The target was a putative pterin-4-alpha-carbinolamine dehydratase from Piscirickettsiaceae.

Target sequence: MTTEIALKDQSCETIEKGSKAMIIPRIESYLSQMPGWDVPLDYQTLTKTFSFKNYHQTVAFVNAITWVAHKEDHHPEICFGYNECKVILTTHSIKGISQNDFIMAAKIDALLD

Starting nanobody, numbered sequentially along the chain: QVQLVESGGGSVQAGGSLRLSCAASGSTSLIESMGWFRQAPGKEREGVAALYKDTGSTYYANSVKGRFTVSLDNAKNTVYLQMNSLKPEDTALYYCAAKVVTKDSSGIPVYRTYWGQGTQVTVSA

Structure prediction before any mutation:
């Protein structure tokens, strides 16, 4: 993997057991480039809430996320209502954040380009 | 801008206690959470404890649960870490962090973490 390839154009990879979670300086570097995404101070999850004008748009966005998640085999937690969708990304096998979480975040953002 | 100044570090024998303080100044009304991190020589910085200002919710690393307590004095914008039953493994440089939220011109939240310079805690056997 090279730093020259945009996150949205990368592909999620299988994470080996025993792999280490992403270190804080690298997490902060990615976050500086990703408006609206946050990592709380426990550094366990990468989160963003998306807003829409109605339920139809909200559900359509949810379905688009599930399509991307299926293709990448990396699945966010998704909580949605009438006009909001909260996306929560983490890598359970390392109990933290991995490159895959940022790849998914970038691909999800790109759905609204 | 937010500035963070830690104090209260020092040397103590195993089983002892220390209380760390972190005073925030500057744009403190924008702080949504504050927390403590530590870095031992040759290791990566790791989270220790955090407190979310609006809810009062707390987080603790498993290695410190039951021994450390984080608390906040809102009037002073100061977060504390009470460290009891200290072990040599707790020896590290302890950093304070504050998460700040602003909005960009489109109303999208922008999150930024500010860090202190750190205070040394040394626990001898």
């Amino acid at each position: 993997m090279t730093t020259e390839i945009a996150l949205k154009d990368q592909s999620c990879e299988t994470i080996e057991k025993g792999s280490k979670a992403m270190i804080i300086p690298r997490i902060e570097s990615y976050l500086s480039q990703m408006p609206g995404w946050d990592v709380p101070l426990d550094y366990q999850t990468l989160t963003k809430t998306f807003s829409f004008k109605n339920y139809h748009q909200t559900v359509a966005f949810v379905n688009a996320i599930t399509w991307v998640a299926h293709k990448e085999d990396h699945h966010p937690e998704i909580c949605f209502g009438y006009n909001e969708c909260k996306v929560i990304l983490t890598t359970h096998s390392i109990k933290g954040i991995s490159q895959n979480d940022f790849i998914m975040a970038a691909k999800i953002d790109a759905l609204l380009d | 801008q937010v500035q963070l100044v830690e104090s209260g570090g020092g040397s103590v024998q195993a089983g002892g206690s220390l209380r760390l303080s972190c005073a925030a100044s500057g744009s403190t009304s924008l702080i949504e959470s504050m927390g403590w991190f530590r870095q031992a020589p040759g290791k990566e910085r790791e989270g220790v404890a955090a407190l979310y200002k609006d809810t009062g919710s707390t987080y603790y690393a498993n290695s410190v649960k039951g021994r450390f307590t984080v608390s906040l004095d809102n009037a002073k914008n100061t977060v504390y870490l009470q460290m009891n039953s200290l072990k040599p493994e707790d020896t590290a440089l302890y950093y304070c962090a504050a998460k700040v939220v602003t909005k960009d011109s489109s109303g999208i939240p922008v999150y930024r973490t500010y860090w202190g310079q750190g205070t040394q805690v040394t626990v001898s056997a």

Nothing here was measured experimentally; the structures and the effects on binding are all computational predictions.

With Gly35Trp + Lys99Asn, the binder was predicted to hold the target far less avidly, and no reliable complex emerged. In CDR3, Lys99 had formed a salt bridge with target Asp38, hydrogen-bonded to the Val39 backbone and rested against Leu41. Asparagine is shorter and uncharged, while tryptophan added bulk where CDR1's Gly35 had grazed target Leu41. Either could have been responsible.

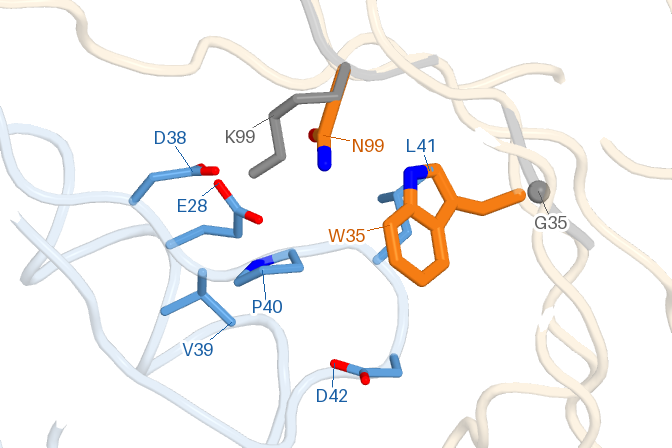
Gly35Trp + Lys99Asn laid onto the earlier pose near target Asp38, Val39 and Leu41, with old side chains gray, new ones orange and target residues blue. Throughout, dashed lines are the polar contacts of just the one model drawn; a bond that most other predictions lack is treated as absent in the text.

Next came Ile108Thr + Thr113Ala, both in CDR3, and predicted affinity worsened. Alanine could not keep Thr113's hydrogen bond to target Glu28, and residue 108, which had brushed target Pro35 and Gly36, now brushed only Gly36. The lost hydrogen bond seemed the likelier cost.

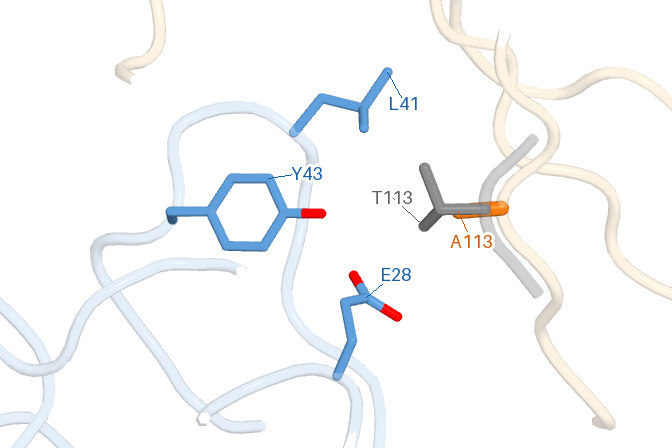
Thr113Ala beside target Glu28, Leu41 and Tyr43.

The expectation for Lys99Gly + Thr113Ala was much weaker binding, with no dependable binding mode. The pair removed the side chains that had engaged target Asp38 and Glu28, presumably leaving both carboxylates without partners.

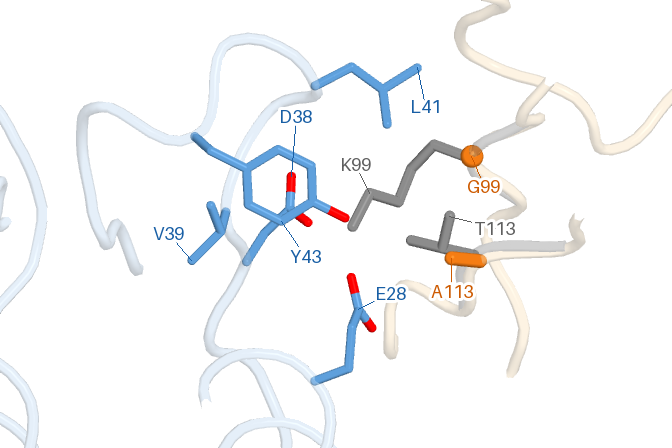
Lys99Gly + Thr113Ala laid onto the earlier pose near target Glu28, Asp38 and Val39.

Adding Ala97Leu made modelled binding far weaker. At the base of CDR3, alanine had only skimmed target Leu41; leucine packed against it, and binder Tyr52 gained a hydrogen bond to its backbone. These gains did not explain the loss, though the site may have had little room for a larger residue.

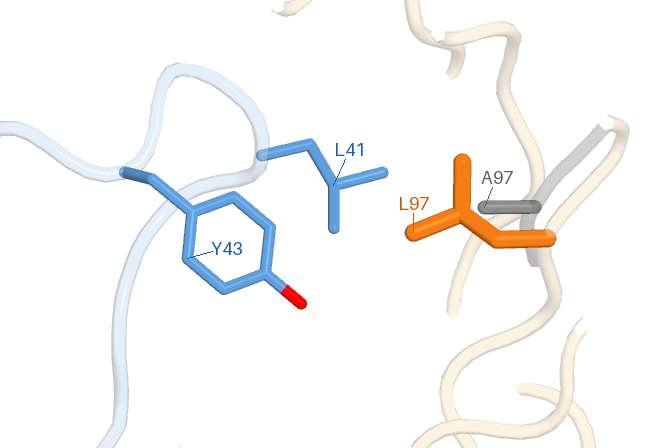
Ala97Leu beside target Leu41 and Tyr43.

As for Glu32Lys + Ser33Leu in CDR1, the computed binding was far worse, and the binder found no convincing placement. Glu32 had sat near the like-charged target Asp38, so lysine looked chemically reasonable. Leucine may have crowded target Leu41, which Ser33 had just reached, but the effects were not separated.

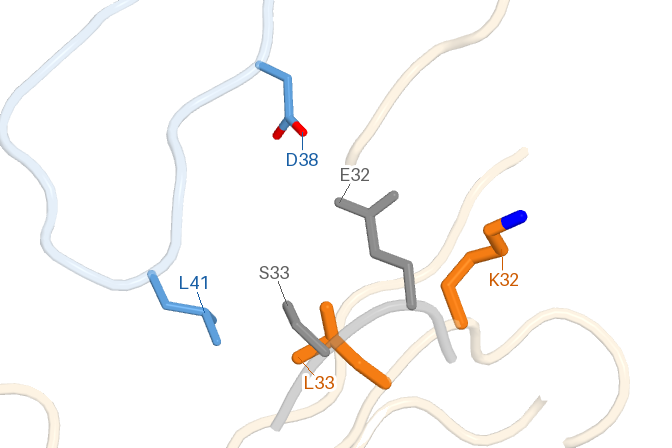
Glu32Lys + Ser33Leu near target Asp38 and Leu41.

With Tyr59Pro, the binder was expected to bind about as before, and the starting design remained the running best. This CDR2 tyrosine had lain against target Asp42, whereas proline made no lasting contact. Binder Tyr52 picked up a hydrogen bond to the target Leu41 backbone, so the ring's contact was either minor or compensated.

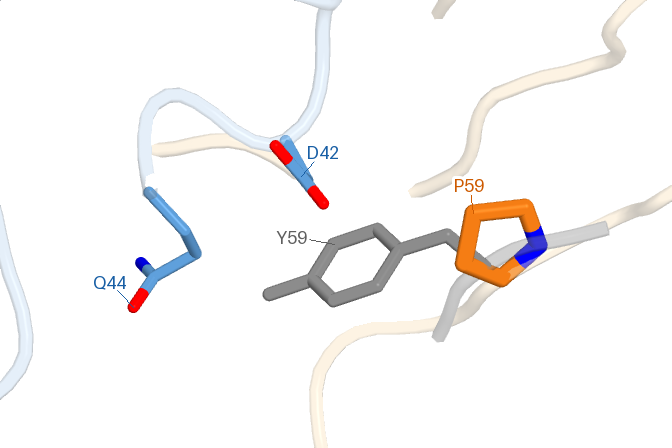
Tyr59Pro near target Asp42 and Gln44.

The next variant was Ser33Tyr + Lys99Ile, and predicted affinity fell steeply, with no credible complex. Isoleucine could supply neither the salt bridge to target Asp38 nor the hydrogen bond to the Val39 backbone, and tyrosine put a large ring near target Leu41. Every uncharged replacement of Lys99 had fared this way, though none was tried alone.

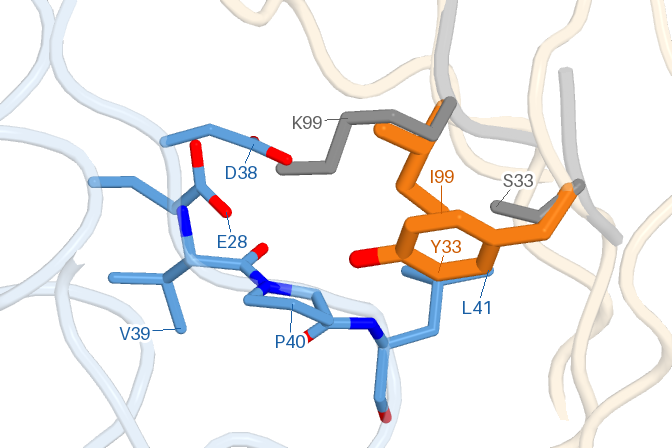
Ser33Tyr + Lys99Ile laid onto the earlier pose near target Asp38, Val39 and Leu41.

The forecast for Tyr52Arg + Tyr111Leu + Thr113Leu was greatly weakened binding. Arg52 in CDR2 retained little of tyrosine's packing on target Pro40, Leu111 in CDR3 kept target Asp38 but lost Trp37, and Leu113 gave up the hydrogen bond to target Glu28. Binder Ser33 settled against target Leu41, but Lys99 lost its salt bridge and framework Glu44 left target Ile23. The damage could not be assigned to one substitution.

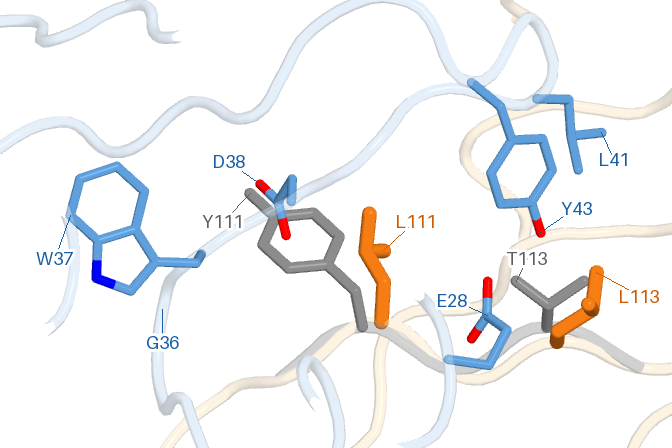
Tyr111Leu + Thr113Leu near target Glu28, Trp37 and Asp38.

Adding Tyr52Asp + Tyr59Phe made little difference to modelled binding. Asp52 let go of target Pro40, while Phe59 lay against target Asp42 as tyrosine had. Neither the ring at 52 nor the hydroxyl at 59 appeared essential.

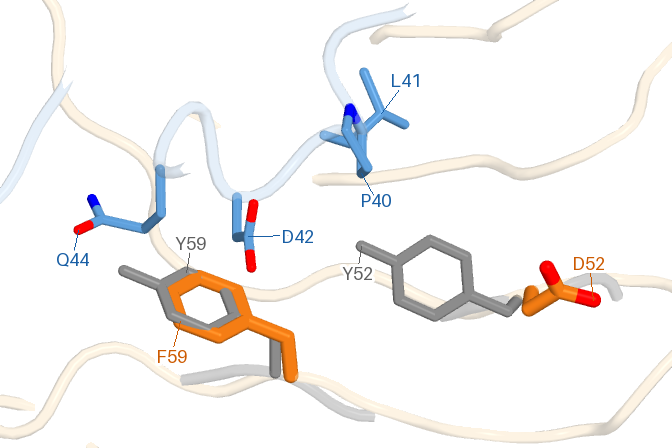
Tyr52Asp + Tyr59Phe near target Pro40 and Asp42.

For Tyr59His + Ala97Met, the computed verdict was poorer binding. His59 moved from target Asp42 to Leu41, and Met97, despite its length, only grazed Leu41. Binder Ser33 and Tyr52 closed on that leucine, Tyr52 leaving target Pro40, while framework Phe37 and Lys99 lost their packing on it. Since position 59 had tolerated even proline, I suspected the enlargement at 97.

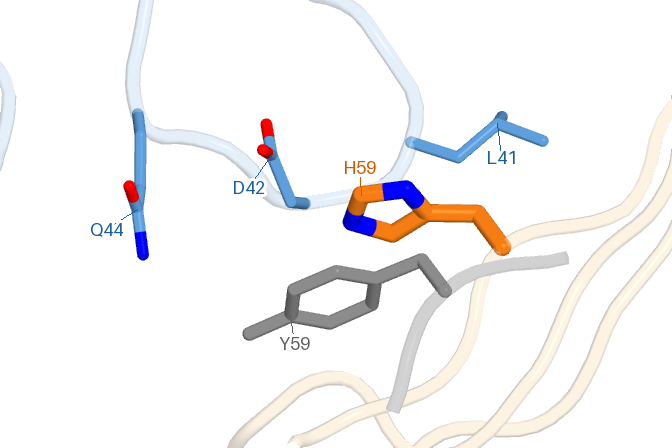
Tyr59His near target Leu41, Asp42 and Gln44.

With Glu32Gly + Pro109Gly + Thr113Ser, the binder was predicted to bind far less avidly. The contacts gave no explanation. Gly32 removed the like charge near target Asp38, Gly109 in CDR3 kept the backbone hydrogen bond to target Gly36, Ser113 hydrogen-bonded to target Glu28 and Tyr43, and binder Val110 gained packing on target Pro35. Two new glycines may have made the loops too flexible.

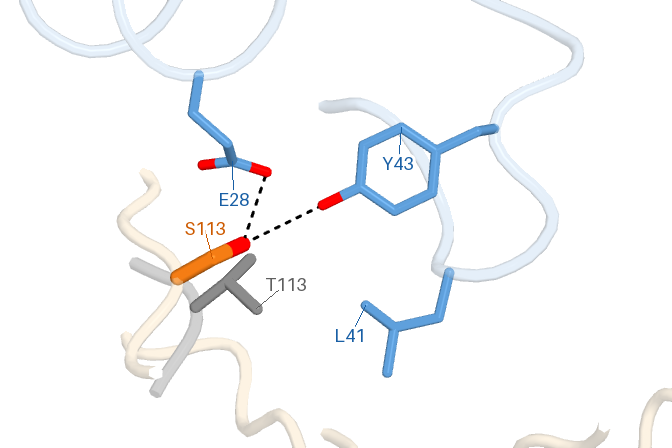
Thr113Ser beside target Glu28, Leu41 and Tyr43.

Then came Thr113Leu alone, and predicted affinity improved, making this the running best. Leucine traded the hydrogen bond to target Glu28 for packing against that helical residue, although Lys99 lost its packing on target Leu41. Leucine probably covered the glutamate's aliphatic stem, which alanine would be too short to do. The hydrogen bond was evidently replaceable, and the earlier loss with Leu113 likely involved its companion substitutions.

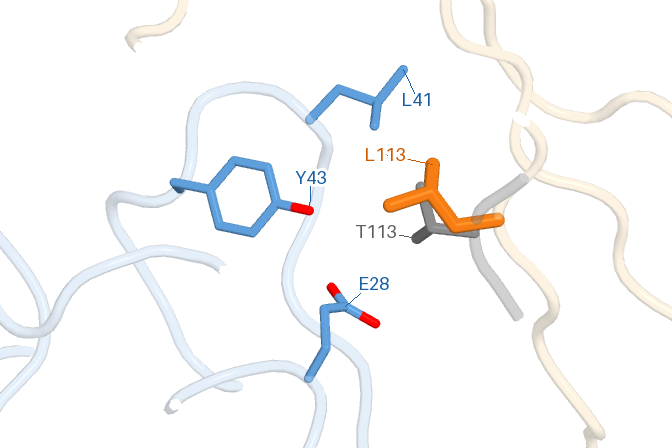
Thr113Leu beside target Glu28, Leu41 and Tyr43.

On that background, the expectation for Glu32Lys + Ile108Thr was stronger binding, and both were carried forward. Lys32 turned a repulsion with target Asp38 into a salt bridge. Thr108 rested on target Pro35 as isoleucine had in the running best, and the backbone hydrogen bond from binder Pro109 to target Gly36 reappeared. The charge reversal was the plausible cause, though not isolated, and it cast further suspicion on Ser33Leu in the earlier pairing.

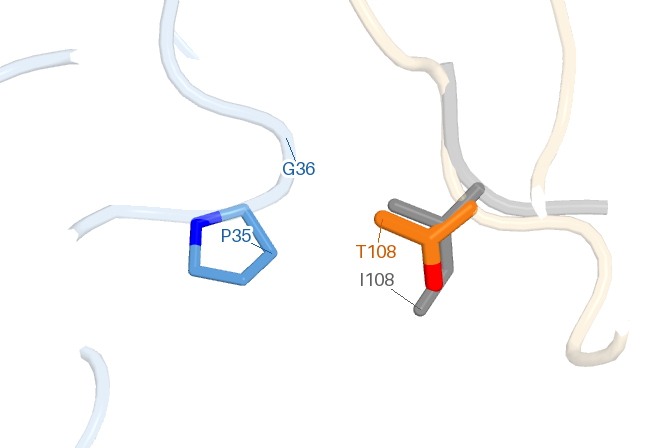
Ile108Thr beside target Pro35 and Gly36.

Adding Gly56Ser left modelled binding essentially the same, and it was not kept. Neither residue at this CDR2 position made a persistent contact with the target.

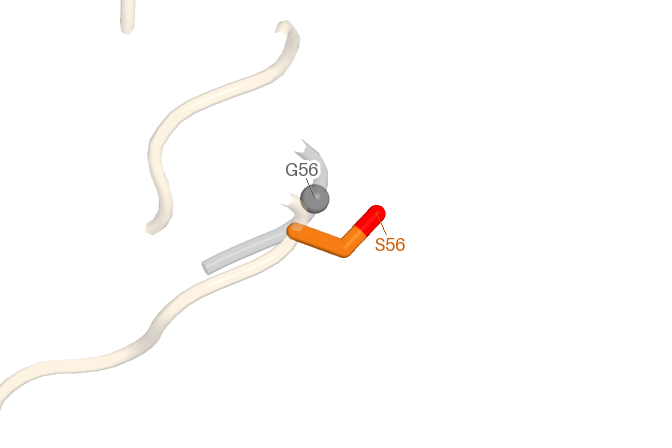
Gly56Ser, with no target residue close enough to be drawn.

For Tyr111Thr, the computed binding was worse than that of the running best. Tyrosine had lain across target Trp37 and Asp38; threonine offered only a hydrogen bond to Asp38. Binder Lys99 regained target Leu41, Tyr52 switched its hydrogen bond from the target Asp42 backbone to that of Leu41, and Glu44 lost target Ile23. A small polar group apparently could not replace the broad ring, consistent with the earlier variant carrying Leu111.

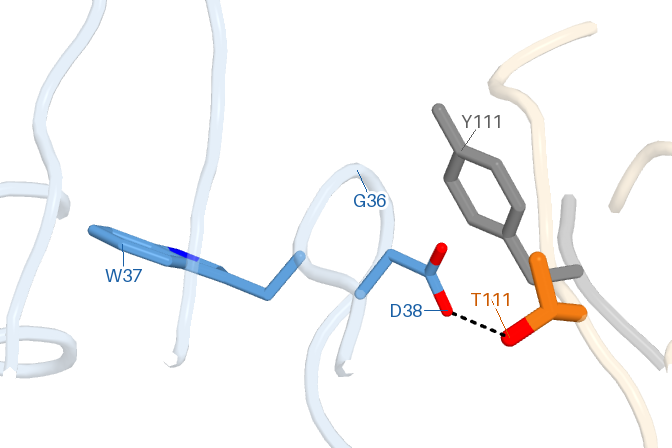
Tyr111Thr beside target Gly36, Trp37 and Asp38.

With Tyr52Glu + Ser57Thr + Lys99Arg, the binder was predicted to bind more avidly, and this became the running best. Arg99 kept the salt bridge to target Asp38 and the hydrogen bond to the Val39 backbone, and added a salt bridge to target Glu28. Binder Tyr111 also spread onto target Gly36. Glu52 lost the hydrogen bond to the target Asp42 backbone and most contact with Pro40, and residue 57 in CDR2 stayed clear of the target. I would attribute the gain to arginine's long, forked side chain spanning both acids, though no variant tested it alone.

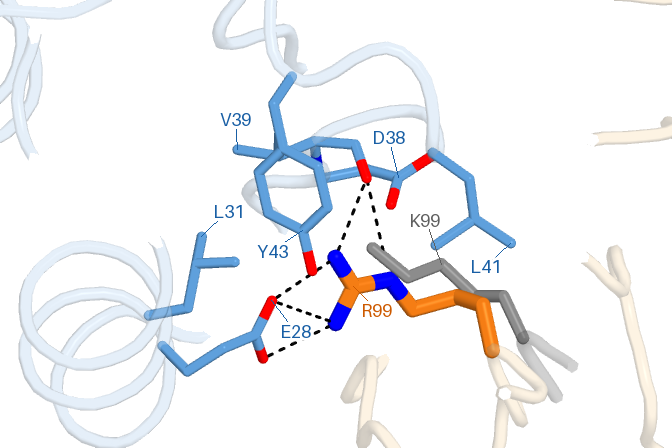
Lys99Arg near target Glu28, Asp38 and Val39.

Gly56Ser + Thr102Ser + Val110Leu followed, and predicted affinity held about steady, so none was kept. Positions 56 and 102 had no stable target contact before or after, and Leu110 in CDR3 only brushed target Leu31 and Pro35, apparently too lightly to matter.

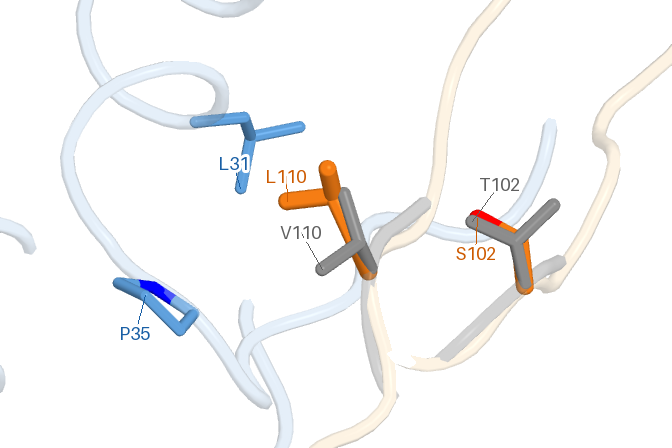
Thr102Ser + Val110Leu near target Leu31 and Pro35.

The best design overall carried Glu32Lys + Tyr52Glu + Ser57Thr + Lys99Arg + Ile108Thr + Thr113Leu. It was predicted to bind far better than the starting nanobody, with a confidently modelled interface.

Final sequence: QVQLVESGGGSVQAGGSLRLSCAASGSTSLIKSMGWFRQAPGKEREGVAALEKDTGTTYYANSVKGRFTVSLDNAKNTVYLQMNSLKPEDTALYYCAARVVTKDSSGTPVYRLYWGQGTQVTVSA

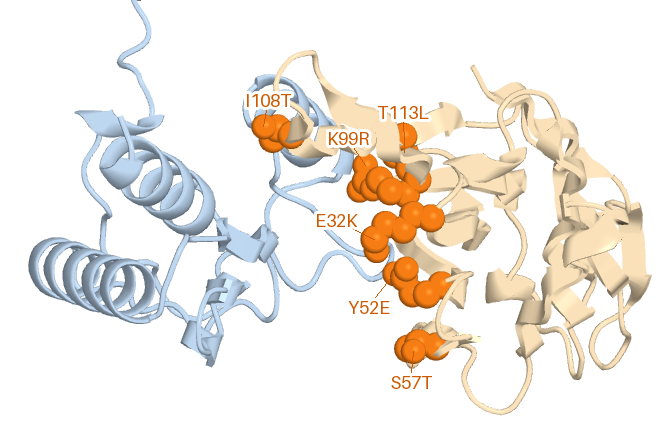
The whole final complex, with the target pale blue, the binder pale orange and side chains that differ from the start as orange spheres.

The predictions favored positive charge facing the target's Asp38 and Glu28: lysine at binder position 32, and arginine at 99, reaching both acids and the Val39 backbone. In CDR3 they also favored leucine at 113 against target Glu28 and a broad aromatic residue at 111 over target Gly36, Trp37 and Asp38. Thr108 and Pro109 held the adjoining target Pro35 and Gly36.

Target Leu41 was enclosed by binder Ser33, Phe37 and Ala50, with Phe37 also covering target Ile24 and Tyr43, and Glu44 meeting target Ile23. Of these binder residues, Phe37, Ala50 and Glu44 were never varied. The predictions argued against bulk near that leucine, most clearly at binder position 97 and more tentatively at 33 and 35. They also disfavored an uncharged residue at 99, a smaller one at 111 and, possibly, extra glycines in the contacting loops. CDR2 positions 52, 56, 57 and 59 looked comparatively permissive, and added hydrogen bonds alone did not ensure better predicted binding.